# Nanobody replacements against a clostridial Spo0A domain

The surface this nanobody covers is mostly helical, a patch of nonpolar and aromatic side chains bordered by charged ones. It belongs to a sporulation initiation factor Spo0A C-terminal domain-containing protein from Clostridia. All structures and binding outcomes here come from computation, not experiment.

Target sequence, possibly one domain of the protein: MNIVDRIYDALKTLGIRRTYKGYYYVADAVYLVMSDASMLLYISKDLYPKVARMHDTSINCVERNIRTIVSSCWQSEYVKNLELMAGIPLYRKPTSGEFIDILSSYLLVKRA

Starting nanobody: EVQLVESGGGLVQAGGSLRLSCVASGIDVSSAMLAWYRQPPGNERDWVATIHGDRIVYADSVKGRFTVSRDNAKNTLYLQMNSLEPEDTATYYCWDVQNSIWGQGTLVTVSS

Predicted starting complex, target first:
């Protein structure tokens, strides 16, 4: 299974569907962070601009749609699976950066 | 390579019990993030429960009736289903979340 398919299946575990505009944005953000974790330090300067260019859209559109994904997961019972991926309880809604970090770190552990 | 094989499905009366097994190879069930899903006839797959390390989480629809356990010596995951209802009728799947590997499924039919 290639890494992109693993990202999509992880999003499925979090109840995130393909009908969300942010689905592909967050998937690409996770992919980029898996390739270069330093992008989490420069979300506004590096990560989101790169995702925005990949989708021919604005940085604000990327940010807004990823934030919607995080809120959707937080408000669903699927947040229980996000906590399992994180390895800790989540006492408050994670930031978009924290969400991306949880997924990318989780997926990297099982990369052979 | 990762392989998952479900068994233990069958026909059971409402109010009855059934235990499903998922025998794993290529992964260690003691540390893997594994999930049970079910697919009712003519519907999409629905999340049932997830285990990762010492933590188990359940969908609200099965909480209190279903119990996940494992036998590390047999590398096997179990789903104990009690107080079964006709709406629990489905094909049940074991899923390795990180490697995106599904079992073949085992059919559970709950008659009234």
């Amino acid at each position: 299974m290639n890494i992109v398919d693993r990202i999509y299946d992880a999003l499925k575990t979090l109840g995130i569907r393909r009908t969300y505009k942010g689905y592909y944005y967050v998937a690409d953000a996770v992919y980029l962070v898996m390739s270069d974790a330093s992008m989490l330090l420069y979300i506004s300067k590096d990560l989101y601009p790169k995702v925005a260019r990949m989708h021919d859209t604005s940085i604000n559109c990327v940010e807004r749609n990823i934030r919607t994904i995080v809120s959707s997961c937080w408000q669903s019972e699927y947040v229980k699976n996000l906590e399992l991926m994180a390895g800790i309880p989540l006492y408050r809604k994670p930031t978009s950066g924290e969400f991306i970090d949880i997924l990318s770190s989780y997926l990297l552990v099982k990369r052979a | 390579e990762v392989q998952l094989v479900e068994s233990g499905g069958g026909l059971v009366q409402a109010g009855g019990s059934l235990r499903l097994s998922c025998v794993a190879s290529g992964i260690d069930v003691s540390s893997a993030m594994l999930a049970w899903y079910r697919q009712p006839p003519g519907n999409e797959r629905d999340w049932v429960a997830t285990i990762h390390g010492d933590r188990i989480v359940y969908a609200d629809s099965v909480k209190g009736r279903f119990t996940v356990s494992r036998d590390n010596a047999k590398n096997t995951l179990y789903l104990q289903m009690n107080s079964l209802e006709p709406e629990d009728t489905a094909t049940y799947y074991c899923w390795d979340v990180q490697n995106s590997i599904w079992g073949q499924g085992t059919l559970v039919t709950v008659s009234s």

Numbering runs sequentially along each chain, not by an antibody scheme. Initially, the binder's CDR1 touches target L84, M85 and Y106, CDR2 and the framework lie along target E77 to G87, and CDR3 reaches target R6, D9, T13 and Y106. Each variant is compared with the working design, the best so far.

## H52Y

Problem: What happens when this CDR2 histidine becomes a larger tyrosine?

Solution: The variant scores about level and is set aside. H52 packs against target L84 and hydrogen-bonds to its backbone. Tyrosine loses the bond but adds packing on target Y106, while binder Q98 gains a bond to target R111. These changes may offset each other.

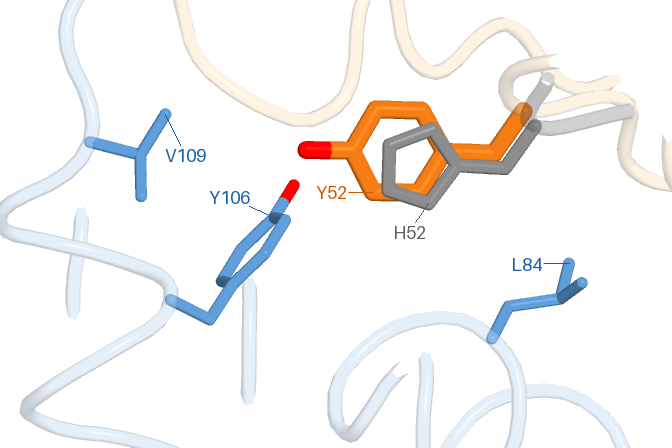
H52Y near target L84, Y106 and V109, with the old side chain gray, the new one orange and target residues blue. Each close-up shows one of several predicted models, with close polar atoms joined by dashes; the text follows the consensus of the predictions, so the two can differ.

## V97L

Problem: How does a longer nonpolar side chain fare in CDR3?

Solution: No change in binding is predicted, so valine stays. V97 touches target T13 and Y106, whereas leucine keeps only T13. Binder Q98 picks up a hydrogen bond to the target's V109 backbone, possibly compensating.

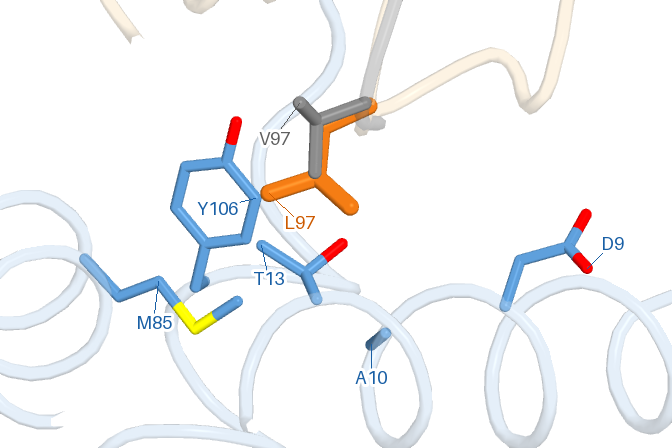
V97L near target D9, T13 and Y106.

## V97S

Problem: What does a small, polar serine do at this position?

Solution: It is expected to hurt and is dropped. The complex can no longer be placed reliably. Serine probably offers too little nonpolar surface to replace valine against target T13 and Y106.

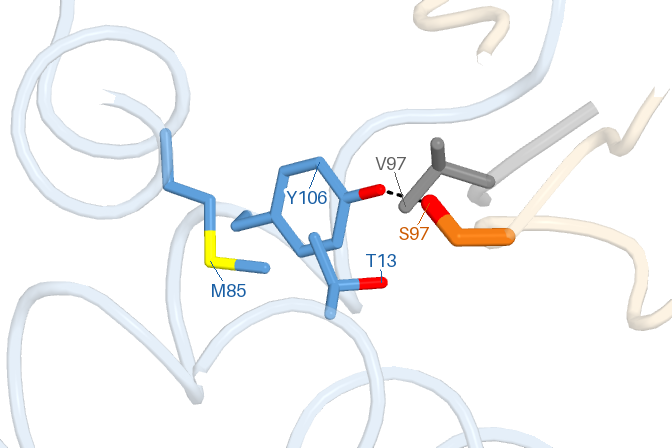
V97S near target T13, M85 and Y106.

## V57N and S100D

Problem: What follows from an amide in CDR2 and an acid in CDR3?

Solution: The result is a large predicted loss, with no dependable pose. V57 had packed on target K80 and L84, and S100 had hydrogen-bonded to target D9. An aspartate could repel D9, and asparagine could weaken the packing, but their effects cannot be separated.

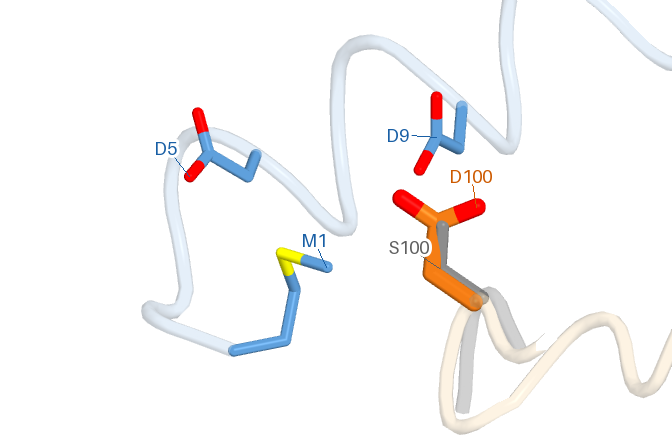
S100D laid onto the earlier design's pose, near target M1, D5 and D9.

## R55F and Y58I

Problem: How does CDR2 respond to these two hydrophobic replacements?

Solution: The variant scores far below the working design, and its placement is uncertain. R55 had bonded to the target's E83 backbone and touched L84 and G87, while the backbone of Y58 had bonded to target K80. Phenylalanine cannot supply arginine's bond, though either replacement could be responsible.

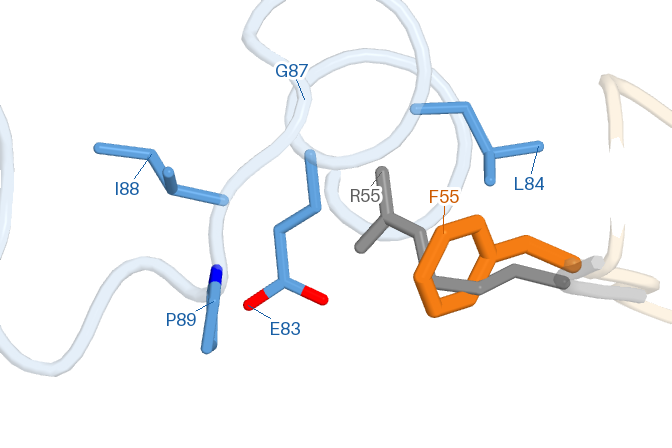
R55F near target E83, L84 and G87.

## Q98D

Problem: What is the effect of a short acid at this CDR3 position?

Solution: The variant outperforms in silico and becomes the working design. Q98 had packed on target Y106 and bonded to its backbone. D98 hydrogen-bonds to Y106 and forms a salt bridge with target K110, which also gains bonds from binder H52 and the S31 backbone. Pairing with this lysine probably organizes a small polar network.

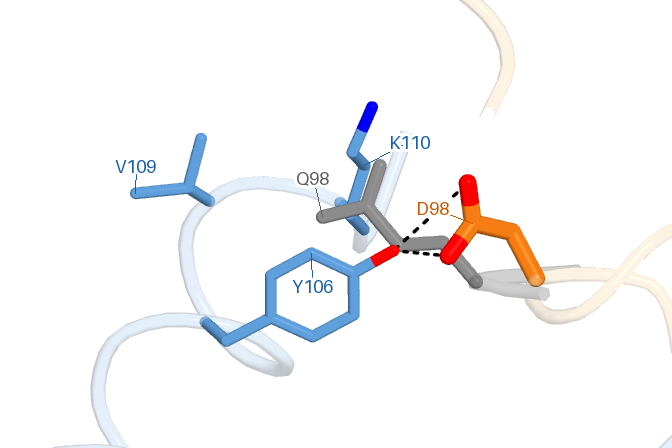
Q98D near target Y106, V109 and K110.

## V97L beside D98

Problem: How does leucine fare now that its CDR3 neighbor is aspartate?

Solution: This time it brings a predicted gain and is carried forward. V97 here touches only target T13, while leucine packs on D9 and Y106, and binder W95 loses its T13 contact. The same replacement was neutral earlier, suggesting that D98 changes how the loop sits.

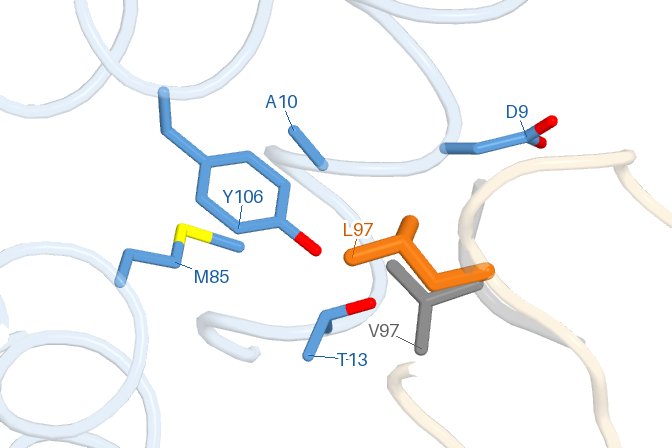
V97L near target D9, T13 and Y106.

## H52F

Problem: What happens when this CDR2 ring loses its polar atoms?

Solution: Predicted binding is essentially unchanged, and histidine stays. Phenylalanine trades the hydrogen bond and packing with target K110 for packing on L84 and Y106. Binder E44 also gains a salt bridge to target R17. The exchange appears roughly even.

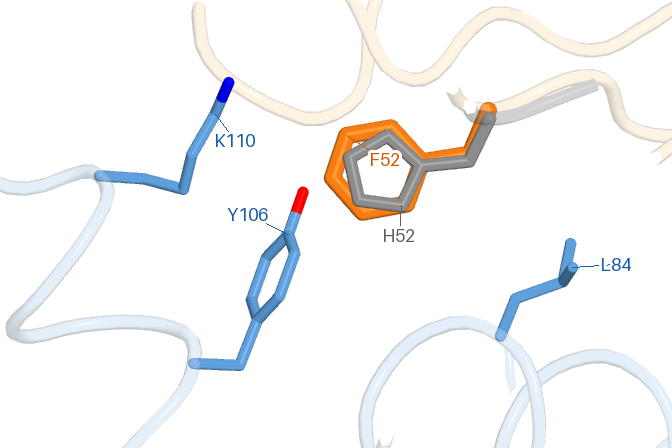
H52F near target L84, Y106 and K110.

## A59R

Problem: What does a long, positive side chain do at the end of CDR2?

Solution: It scores on a par with the working design and is not kept. Like alanine, arginine only grazes target E77, so the opposite charges form no salt bridge. Binder D60 adds packing on E77 without evident benefit.

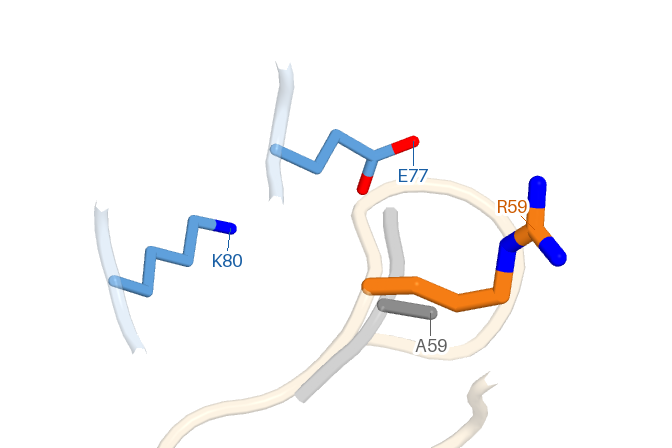
A59R near target E77 and K80.

## D98F

Problem: How does an aromatic ring compare with the CDR3 aspartate?

Solution: The variant is expected to be a much weaker binder. Phenylalanine packs on target R6, Y106, V109 and R111, but the K110 salt bridge and the Y106 hydrogen bond disappear. Binder S31 and H52 lose their bonds to K110 too. Broader packing apparently cannot replace that network.

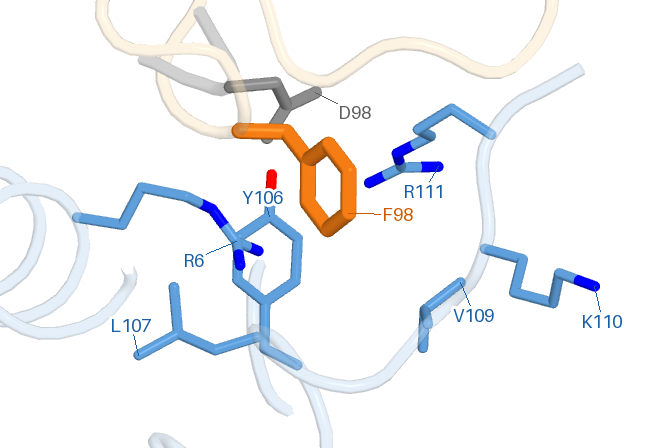
D98F near target R6, Y106, K110 and R111.

## A32G and L97D

Problem: What comes of glycine in CDR1 together with another acid in CDR3?

Solution: The pair underperforms badly in silico, yielding no trustworthy pose. A32 had only brushed target K110, while L97 had packed on D9 and Y106. A charge beside acidic D9 is a plausible cause, though glycine may also loosen CDR1.

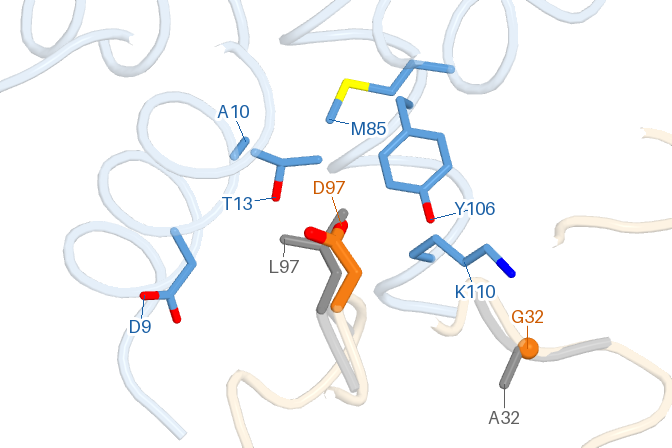
L97D and A32G laid onto the earlier design's pose, near target D9, Y106 and K110.

## L97I

Problem: What happens when this CDR3 side chain branches closer to the backbone?

Solution: The prediction hardly moves, and leucine stays. Isoleucine packs on target T13 instead of D9 and Y106. Valine also touched T13 yet scored below leucine, so the contacts alone do not explain the tie.

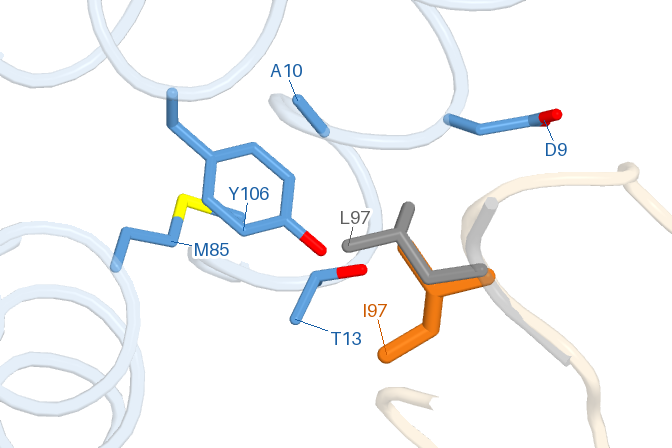
L97I near target D9, T13 and Y106.

## V57P and N99F

Problem: How do proline in CDR2 and phenylalanine in CDR3 fare together?

Solution: They are expected to hurt severely. Proline keeps valine's packing on target K80 and L84, and neither residue at binder position 99 touches the target consistently. The contacts leave the loss unexplained, although proline might strain the backbone.

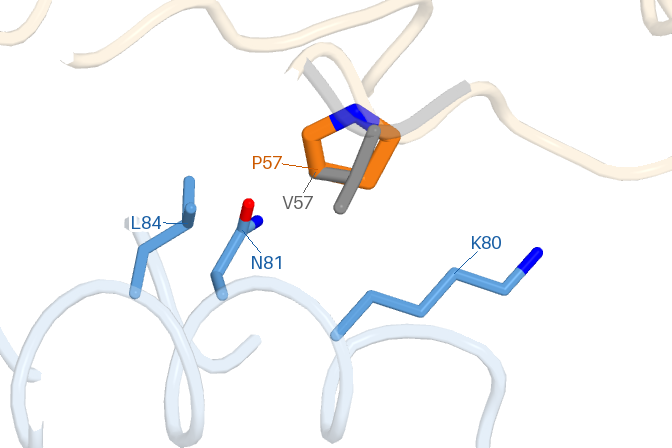
V57P near target K80, N81 and L84.

## D98E and N99D

Problem: What follows from lengthening one CDR3 acid and adding another beside it?

Solution: A large loss is predicted. E98 still bonds to target Y106 but loses the K110 salt bridge and the backbone bond to R6, while D99 scarcely reaches target M1. Side-chain length may matter as well as charge, but D99 could share the blame.

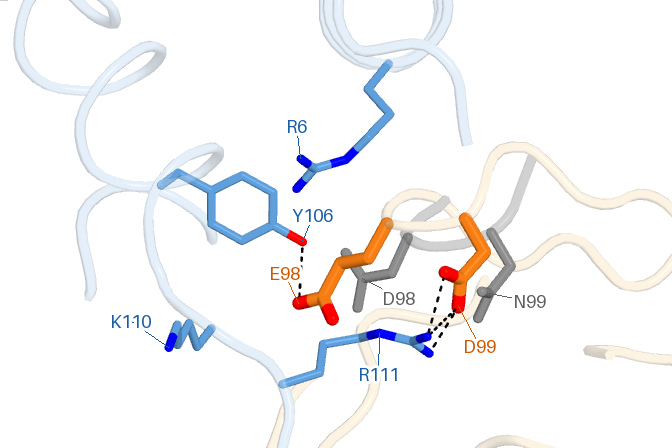
D98E and N99D near target R6, Y106 and K110.

## H52Y and W95R

Problem: What does tyrosine in CDR2 do alongside arginine in CDR3?

Solution: The variant scores far below the working design and has no reliable pose. H52 had bonded to target K110, and W95 had packed on D9. H52Y was neutral in the starting design, which casts suspicion on losing the tryptophan ring, but the background has since changed.

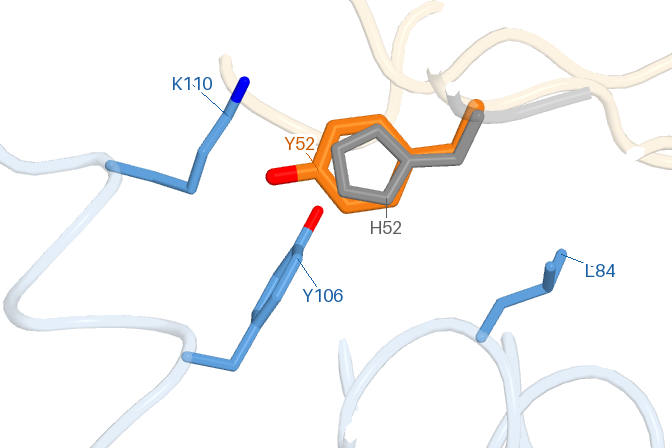
H52Y near target L84, Y106 and K110.

## R55G and V57A

Problem: What happens when two CDR2 side chains shrink?

Solution: The variant is expected to be a stronger binder, and both replacements are kept. Glycine gives up arginine's bond to the target's E83 backbone and barely meets L84, while alanine retains only K80. Binder M33 loses L84, but H52 regains its bond to that residue's backbone. Less bulk may let the loop settle differently, though neither replacement is tested alone.

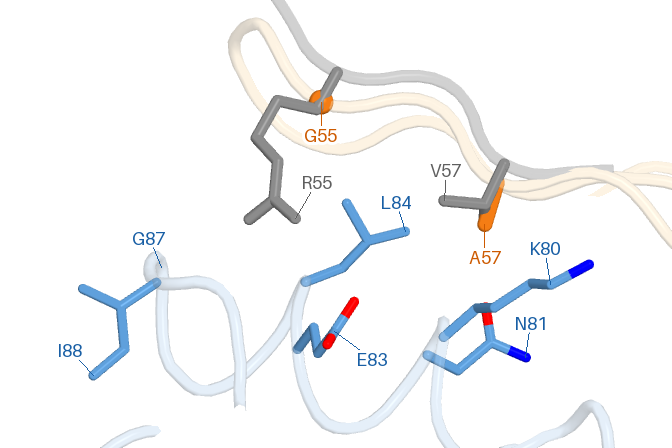
R55G and V57A near target K80, E83 and L84.

## T50V

Problem: How does a methyl compare with a hydroxyl in this CDR2 side chain?

Solution: Valine underperforms sharply in silico, leaving the pose uncertain. T50 had hydrogen-bonded to target N81 and packed on L84. Since valine is similar in size and shape, the missing hydrogen bond is the likely cause.

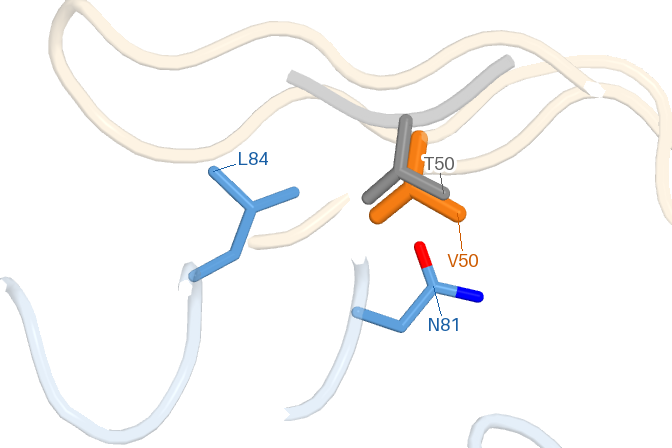
T50V near target N81 and L84.

## M33F and I56T

Problem: What comes of an aromatic ring in CDR1 and a polar residue in CDR2?

Solution: The pair is expected to help and joins the working design. M33 had touched target M85 and Y106, and phenylalanine extends this packing to T13 and L84. T56, like isoleucine, only skims L84. Fuller coverage of the nonpolar patch is a plausible reason, although F33 is not tested separately.

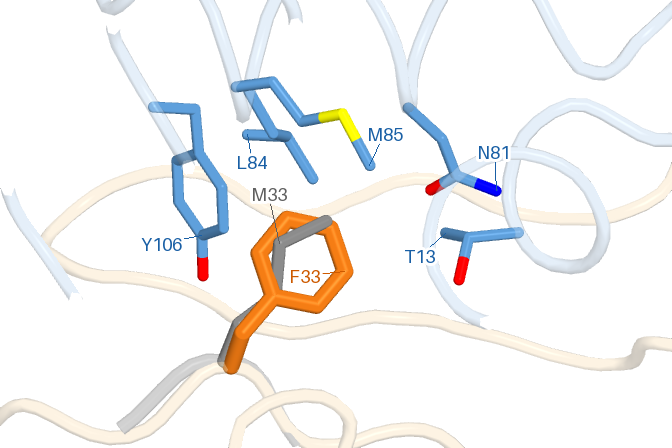
M33F near target T13, L84, M85 and Y106.

## H52F and G55I

Problem: How does CDR2 take an added phenyl ring and a branched side chain?

Solution: The variant scores far below the working design and is dropped. F52 adds target Y106 to histidine's L84 contact, and I55 packs on L84 where glycine hardly did. These extra contacts do not explain the loss. H52F was neutral earlier, so isoleucine may distort the loop, or F52 may now crowd binder F33.

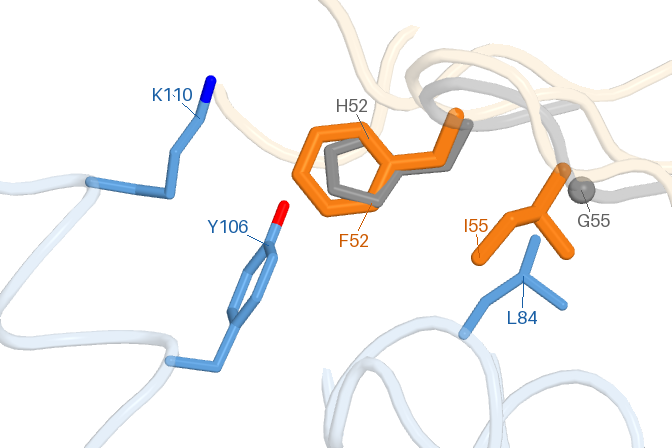
H52F and G55I near target L84, Y106 and K110.

## What this target wants

The best design carries M33F, R55G, I56T, V57A, V97L and Q98D. It scores far above the start, and its interface is predicted with confidence.

Final nanobody: EVQLVESGGGLVQAGGSLRLSCVASGIDVSSAFLAWYRQPPGNERDWVATIHGDGTAYADSVKGRFTVSRDNAKNTLYLQMNSLEPEDTATYYCWDLDNSIWGQGTLVTVSS

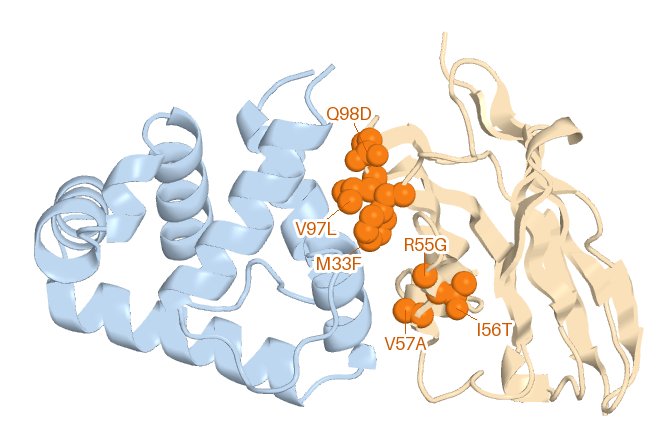
The final complex, with the target pale blue, the binder pale orange and side chains that differ from the start as orange spheres.

The predictions favor nonpolar packing with well-placed polar partners around it. Binder F33 covers target T13, L84, M85 and Y106, while position 97 suits leucine or isoleucine. The clearest polar preferences are aspartate at 98, pairing with target K110 and Y106, and threonine at 50, bonding to target N81. Binder W95 and S100 meet target D9, and W47 lies against E77, Y78 and N81, though none of these is changed alone.

In CDR2, the predictions favor small residues at 55 and 57 as a pair, while position 52 tolerates other rings as single replacements in earlier designs. They disfavor serine at 97, phenylalanine at 98 and losing the hydroxyl at 50. On the less certain evidence of paired replacements, they also discourage acids facing target D9, glutamate at 98, arginine at 95 and bulky hydrophobic residues at 55.